Side-chain edits to a minibinder against a Thiotrichales aldolase

A binder at this site has to fit a chemically mixed surface, where charged side chains and amides lie among leucines and isoleucines, and where loops offer backbone groups that can hydrogen-bond to water as readily as to a protein. The surface belongs to the bifunctional 4-hydroxy-2-oxoglutarate aldolase/2-dehydro-3-deoxy-phosphogluconate aldolase from Thiotrichales.

Target sequence: MSLENILKKNPLIPVVAADTTDQANNILYKLRNKNIKIVEFTLRTPNALEVIKEVIQSNEDFVIGVGTITTLEQLRKCSLLGADFLVSPGTTIEMLKFARDHNLPYVPGGVTAFEIMTILEYRFNVIKLFPAEIVGGINLLRTYQAVFPQVKFCATGGINTTNKDKYLNQENVIAIGSSSLV

The starting design is a minibinder of 65 residues: FDPSLMTPDQLRALLALVKSGKLTKEQREEYATQVNAVARDHPPDSEAYKLARAIAREVGEQAGR

Modelled complex:
């Protein structure tokens, strides 16, 4: 409930990286000036976890997510940061089980029908489509609308100001992620 | 004790209990799992949502000690 409501209200998600709290605060300052109150911080920098923990506590006006969670160990560490959402570019059975068993606000990644069906068995219906432009983009999403009518996609990868509206106009797209929005 | 039925006052009491240091690691982690269900079922701008997230964060802070 809360995850879908967050994404419906914030369908354009900046994907960012920071290695210091000063870098993160500068990013948040720019986003506030654009009236953007949602952000996904990736785990790509060495100090990402410590930075994200601090910005969550100091910025209650933001919806803050964590992305690039690629292992169960990372998911365990991120599960207690108090983030609004947790995102993987794909997923594993162990990660799906952990997220389900701990009631996490988790967005697993899935592209193929097998992956989508597996995710649905673990009761996740908000799915990251990554990398969206490479794997079929709008054509794939249109095909899946009839096959998986209860799935809502968060599309990420190759989305920019030129093509964002095509994605957002799809009924089965709840949000998009882009590093080109900051 | 079912955190998914808890009021904001009960969630504040639970946060204080977690902060007290009287719970085992296993008890704190179980409460974190239960309050994630509270967060799932409440609006993101509600006090219950914010308190549920704070409890999970406090459990994480103690696990890092």
């Amino acid at each position: 409930m809360s995850l879908e409501n967050i994404l419906k209200k914030n369908p354009l998600i900046p994907v960012v990286a920071a290695d210091t709290t000063d870098q993160a605060n500068n990013i948040l300052y720019k986003l506030r000036n654009k009236n953007i109150k949602i952000v996904e911080f990736t785990l790509r920098t060495p100090n990402a976890l410590e930075v994200i923990k601090e910005v969550i506590q100091s910025n209650e006006d933001f919806v803050i997510g964590v992305g690039t969670i690629t292992t169960l160990e990372q998911l365990r560490k991120c599960s207690l940061l108090g983030a609004d959402f947790l995102v993987s570019p794909g997923t594993t059975i162990e990660m799906l089980k952990f997220a389900r068993d701990h009631n996490l606000p988790y967005v697993p990644g899935g592209v193929t029908a097998f992956e989508i069906m597996t995710i649905l068995e673990y009761r996740f219906n908000v799915i990251k489509l990554f990398p969206a432009e490479i794997v079929g983009g709008i054509n794939l999403l249109r095909t899946y609308q009839a096959v998986f009518p209860q799935v809502k996609f968060c599309a990420t990868g190759g989305i920019n100001t030129t093509n964002k509206d095509k994605y957002l106009n799809q009924e089965n797209v709840i949000a998009i992620g882009s590093s080109s929005l900051v | 004790f079912d955190p998914s039925l808890m009021t904001p006052d009960q969630l504040r009491a639970l946060l204080a209990l977690v902060k007290s240091g009287k719970l085992t690691k296993e008890q704190r982690e179980e409460y974190a799992t239960q309050v994630n269900a509270v967060a799932r079922d409440h609006p993101p701008d509600s006090e219950a949502y914010k308190l549920a997230r704070a409890i999970a964060r406090e459990v994480g802070e103690q696990a890092g000690r």

The binder's second helix runs past target His102, Asn103 and Ser2, and the following loop rests on the target's N-terminal segment. Its third helix extends across target Asp84 and Gly82 toward Leu80, Leu81 and Lys53. Each step makes one edit to the best design so far and is compared with that design. All structures and effects on binding described here are computed predictions, with no laboratory measurement behind them.

The first step is E61A, in the binder's third helix, where Glu61 forms a salt bridge with target Lys53. The variant ranks far better, and the edit is carried forward. Ala61 only grazes target Lys53 and Gln57, but contacts shift elsewhere. Binder Glu29 now meets target Leu80 in place of binder Val59, binder Arg57 moves from target Leu81 to Ile56, and binder Pro44 reaches target Asn5. Binder Tyr49 loses its hydrogen bond to target Asp84. The shorter side chain probably lets the helix settle in a way that is worth more than the salt bridge.

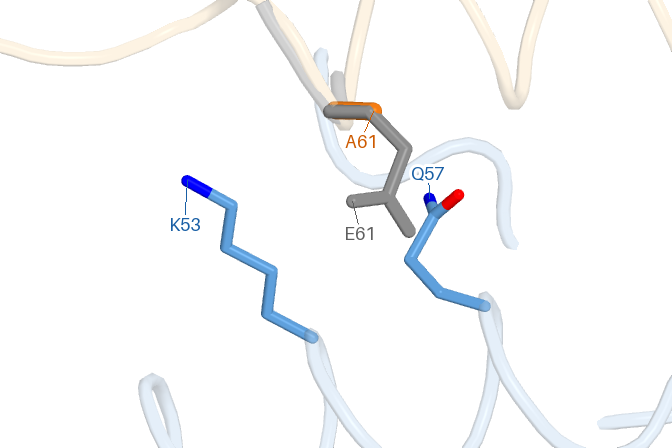
E61A beside target Lys53 and Gln57, with the old binder laid onto the new pose, the old side chain in gray, the new one in orange and target residues in blue. These views use one predicted model apiece and draw its polar contacts as dashes; some don't hold up in repeat predictions, and the text doesn't count them.

Next comes A63V, in the binder's C-terminal tail, where Ala63 lightly brushes target Lys53. This ranks better and becomes the best design so far. Val63 packs against target Leu80 and hydrogen-bonds through its backbone to target Lys53, while binder Arg53 rests against target Asp84 as it did at the start. The added methyl groups plausibly cover part of the leucine and help hold the tail in place.

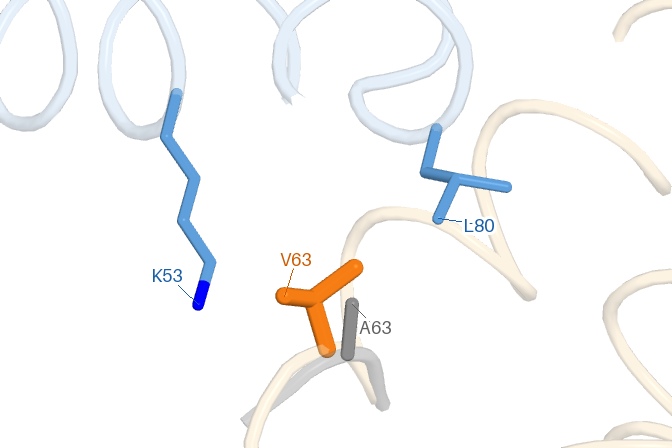
A63V with target Lys53 and Leu80.

A61H puts an imidazole ring on the third helix, where binder Ala61 has only a glancing contact with target Gln57. The design ranks worse, so alanine stays. His61 skims target Lys53 and Gln57 without engaging either, which suggests that the ring takes up room and gives little in return.

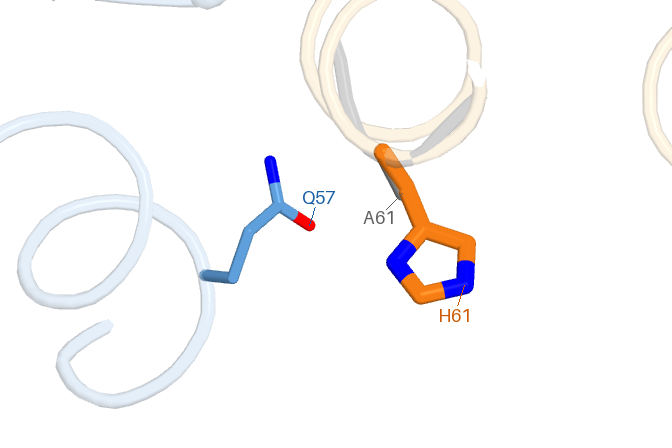
A61H next to target Gln57.

In the tail, G64F replaces a binder glycine that has no stable contact with the target. It ranks worse and is dropped. Phe64 does lie against target Lys53 and Leu81, so the contacts alone do not explain the result. Glycine can adopt backbone angles that are costly for other residues, and the tail may need that freedom.

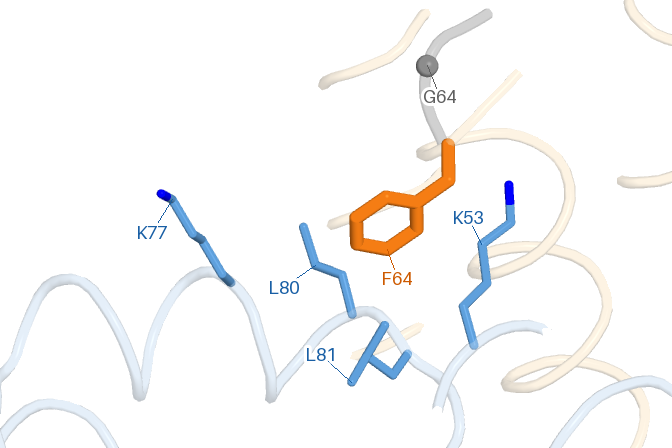
G64F among target Lys53, Lys77, Leu80 and Leu81.

Y49F removes the hydroxyl from binder Tyr49, which sits early in the third helix and leans on target Ser2. The ranking is about the same, and tyrosine is retained. Phe49 keeps the contact with that serine. The hydroxyl appears dispensable, which makes sense given that its hydrogen bond to target Asp84 has already gone with E61A.

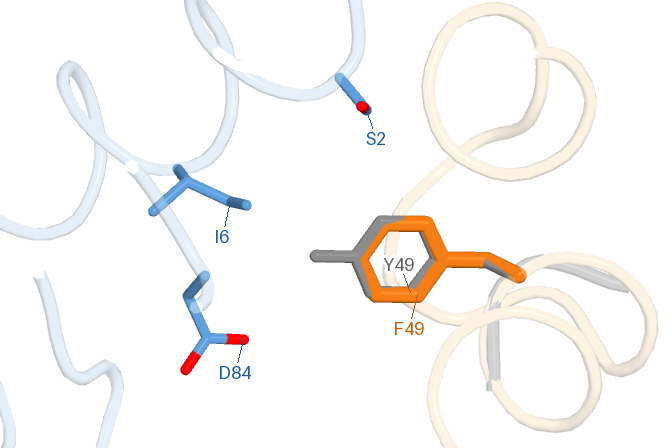
Y49F with target Ser2, Ile6 and Asp84.

The next edit, H42S, lies in the loop between the binder's second and third helices, where His42 is just within reach of target Ser2. This variant ranks worse, and histidine remains. Ser42 has the same faint contact, so the interface offers no clear explanation. Perhaps the histidine helps shape the loop that presents binder Pro44 to the target.

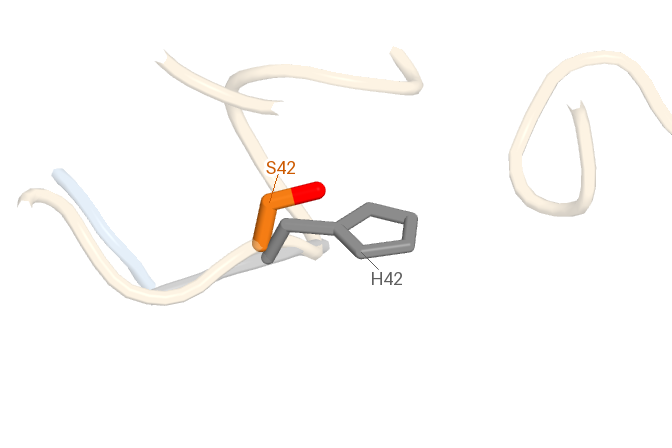
H42S, with no target residue close enough to be drawn.

R53Y changes a residue in the middle of the third helix. Binder Arg53 packs against target Asp84, forms a salt bridge with it, and hydrogen-bonds to the backbone of target Gly82 and Ala83. With tyrosine the design ranks far worse, and the edit is discarded. The prediction cannot place this variant reliably, so no contacts can be assigned to Tyr53. The likely cause is the loss of the guanidinium group, whose positive charge and spread of hydrogen-bond donors a neutral phenol cannot supply.

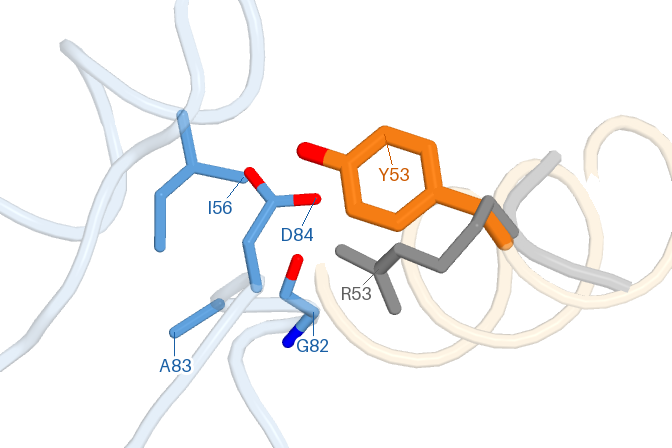
R53Y, with the variant laid onto the earlier design's pose, near target Ile56, Gly82, Ala83 and Asp84.

With A61Q, a flexible, neutral amide takes the place of binder Ala61, which grazes target Gln57. The result ranks far worse, leaving alanine in place. Gln61 makes only marginal contact with target Lys53 and Gln57. Glutamine is about as large as the original glutamate but uncharged, so the trouble at this position seems to be bulk more than charge.

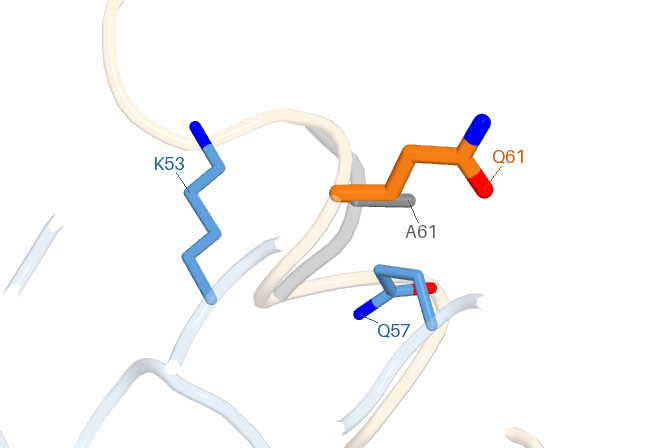
A61Q beside target Lys53 and Gln57.

A39M sits near the end of the second helix, where the backbone of binder Ala39 hydrogen-bonds to target Ser2. It ranks better and joins E61A and A63V in the best design so far. Met39 keeps that bond and adds no contact of its own, and the differences appear on the third helix. Binder Arg53 trades its hydrogen bonds to the backbone of target Gly82 and Ala83 for bonds to the backbone of Glu60 and Phe62. It stops packing against target Asp84 but retains the salt bridge. Binder Arg57 also gains a hydrogen bond to the backbone of target Ile56. The benefit therefore looks indirect, perhaps through a change in how the helices sit, though the contacts do not show how methionine would cause it.

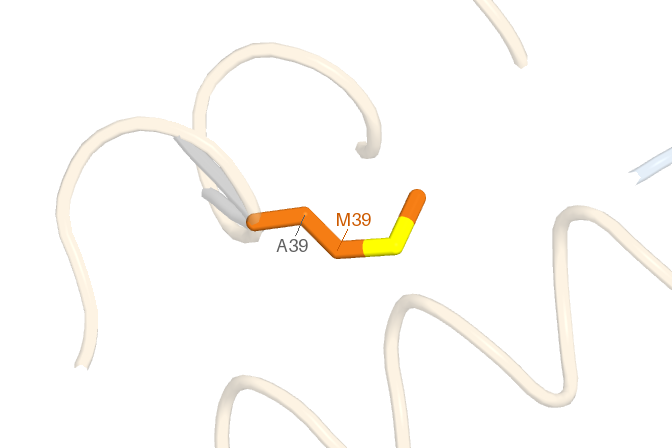
A39M, with no target residue near enough to be shown.

A61S adds a hydroxyl to binder Ala61, still at the fringe of target Gln57. The two designs rank about level, and alanine is kept. Ser61 brushes target Lys53 and Gln57, much as histidine and glutamine do, yet carries no evident penalty. That fits a position where being small matters more than being nonpolar.

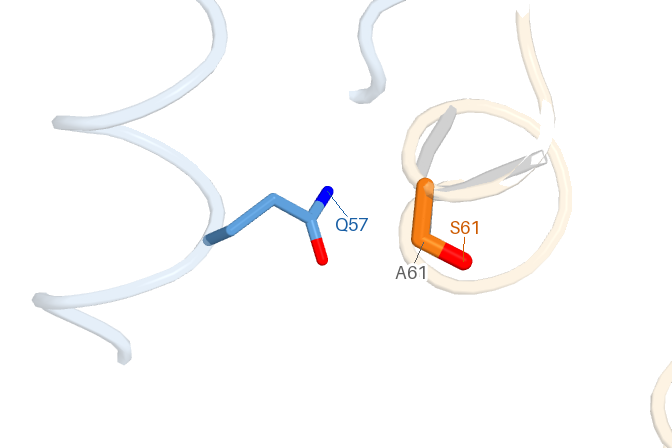
A61S next to target Gln57.

Also on the third helix, A56E introduces a carboxylate where binder Ala56 makes slight contact with target Gly82. This ranks far worse and is not carried forward. Glu56 skirts target Ser79 and Gly82 without finding a hydrogen bond or a salt bridge. A longer, charged side chain may crowd this turn of the target, or shed water without gaining a partner.

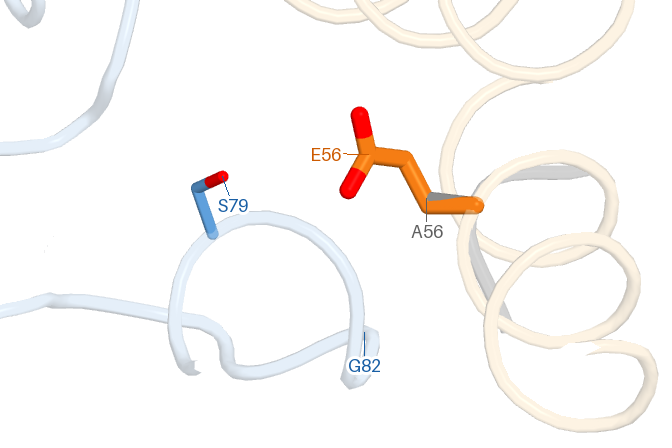
A56E with target Ser79 and Gly82.

A56S replaces the same binder alanine, opposite target Gly82, with serine. Here the ranking is essentially unchanged, and Ala56 stays. Ser56 touches the glycine just as lightly. Some polarity is apparently acceptable, which points to glutamate's length or charge as the problem, although these variants cannot separate the two.

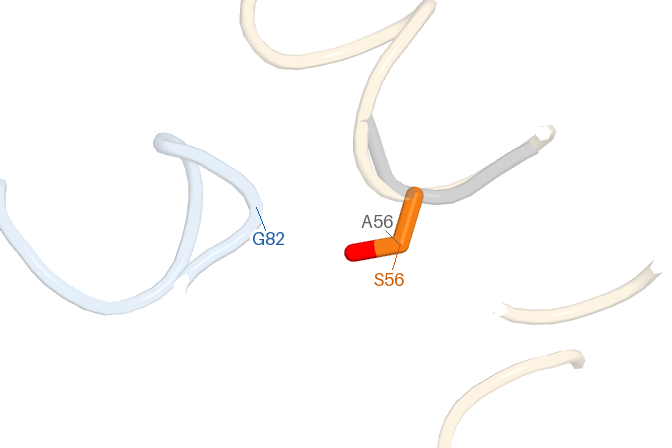
A56S opposite target Gly82.

Back in the tail, V63Y alters binder Val63, which rests on target Leu80 and bonds through its backbone to target Lys53. The variant ranks about the same, so valine remains. Tyr63 preserves both interactions and extends to target Leu81. Valine and tyrosine both reach Leu80 where alanine does not, so that contact and the backbone bond may supply most of what this position can offer.

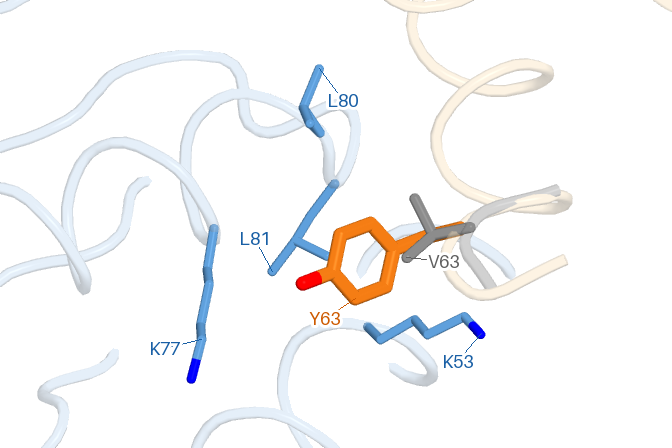
V63Y among target Lys53, Lys77, Leu80 and Leu81.

Y31A takes the aromatic ring off binder Tyr31, a second-helix residue with no persistent target contact. It ranks neither better nor worse, and the best design so far keeps its tyrosine. Ala31 likewise has no lasting partner on the target. The ring seems unnecessary for the modelled interface, though this says little about its role in the stability of the free binder.

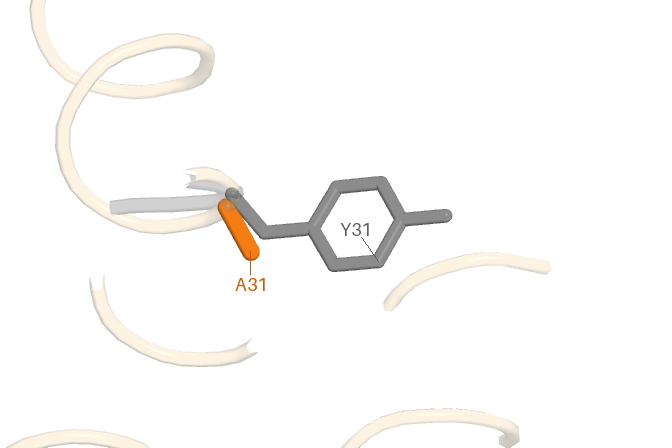
Y31A, with no target residue within drawing distance.

Further along the second helix is N36H. Binder Asn36 hydrogen-bonds to the backbone of target His102 and lies against Asn103. The ranking holds about steady, and the edit is not adopted. His36 loses the hydrogen bond but spreads over target Asn103, Leu104 and Pro105, so broader packing may make up for the missing polar contact.

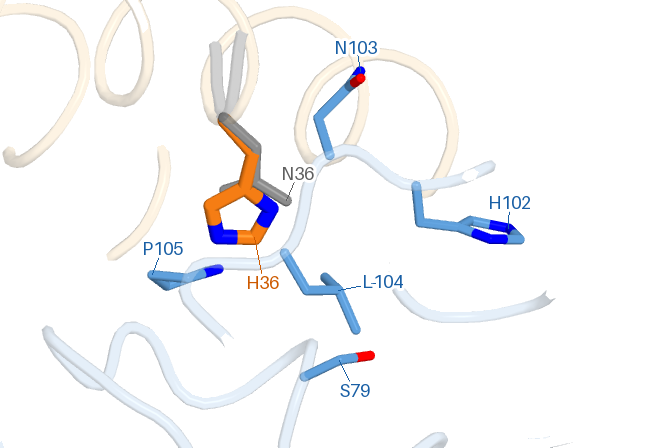
N36H with target Ser79, His102, Asn103, Leu104 and Pro105.

Y49V substitutes a compact, branched side chain for binder Tyr49, which packs against target Ser2. The design ranks far worse, and tyrosine stays. Val49 contacts target Met1 instead, and neighbouring interactions disappear: binder Arg40 loses its backbone-to-backbone hydrogen bond with target Ser2, and binder Pro44 comes away from target Ser2 and Ile6. Since phenylalanine is tolerated, the aromatic ring probably supports this whole corner of the interface. Valine's weaker preference for helices could also contribute.

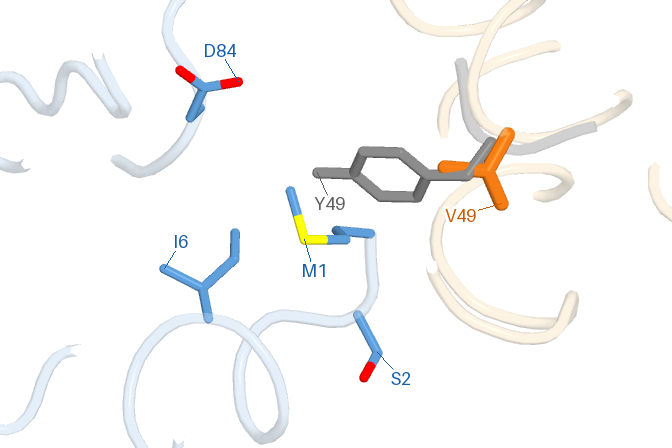
Y49V near target Met1, Ser2, Ile6 and Asp84.

N36Y places a phenol at binder Asn36, whose amide bonds to the backbone of target His102 and sits against Asn103. This ranks on a par with the best design so far, so asparagine is retained. Tyr36 hydrogen-bonds to the backbone of target Ala83 instead and lies along target Asn103, Leu104 and Pro105. As with histidine, one set of contacts seems to be exchanged for another of similar value.

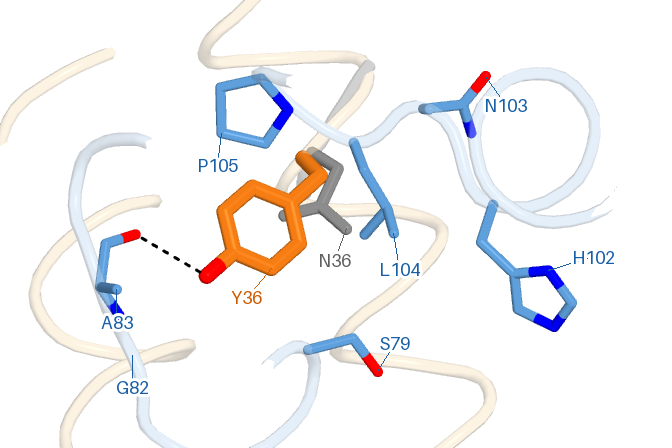
N36Y with target Ser79, Gly82, Ala83 and the stretch from His102 to Pro105.

The best design overall carries E61A, A63V and A39M. It ranks far better than the starting design, and its interface is predicted with confidence.

Final sequence: FDPSLMTPDQLRALLALVKSGKLTKEQREEYATQVNAVMRDHPPDSEAYKLARAIAREVGAQVGR

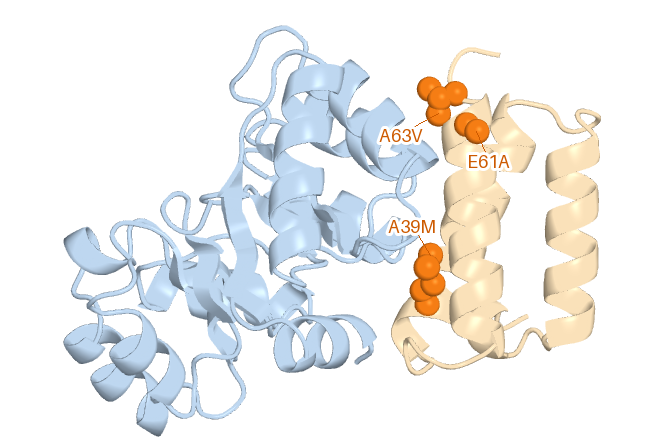
The whole final complex, with the target in pale blue, the binder in pale orange and the side chains that differ from the start as orange spheres.

Against this target, the predictions favor an arginine at binder position 53, pairing with target Asp84 and bonding to nearby backbone, and an aromatic ring at binder position 49, beside target Ser2. At binder position 63 they favor a side chain large enough to reach target Leu80, and valine suffices. Methionine is preferred to alanine at binder position 39, apparently for indirect reasons. Binder position 36 accepts asparagine, histidine or tyrosine against target Asn103. Binder Glu29, Thr33, Ala37, Arg40, Pro44 and Arg57 complete the modelled interface, although no edit tests them.

For predicted binding, positions 56 and 61 of the binder are best kept small, as alanine or serine. The substitutions to avoid are glutamate at either one, glutamine or histidine at 61, valine at 49 and tyrosine at 53. In the binder's loops, the predictions also prefer His42 to serine and Gly64 to phenylalanine, even though neither retained residue makes much contact with the target.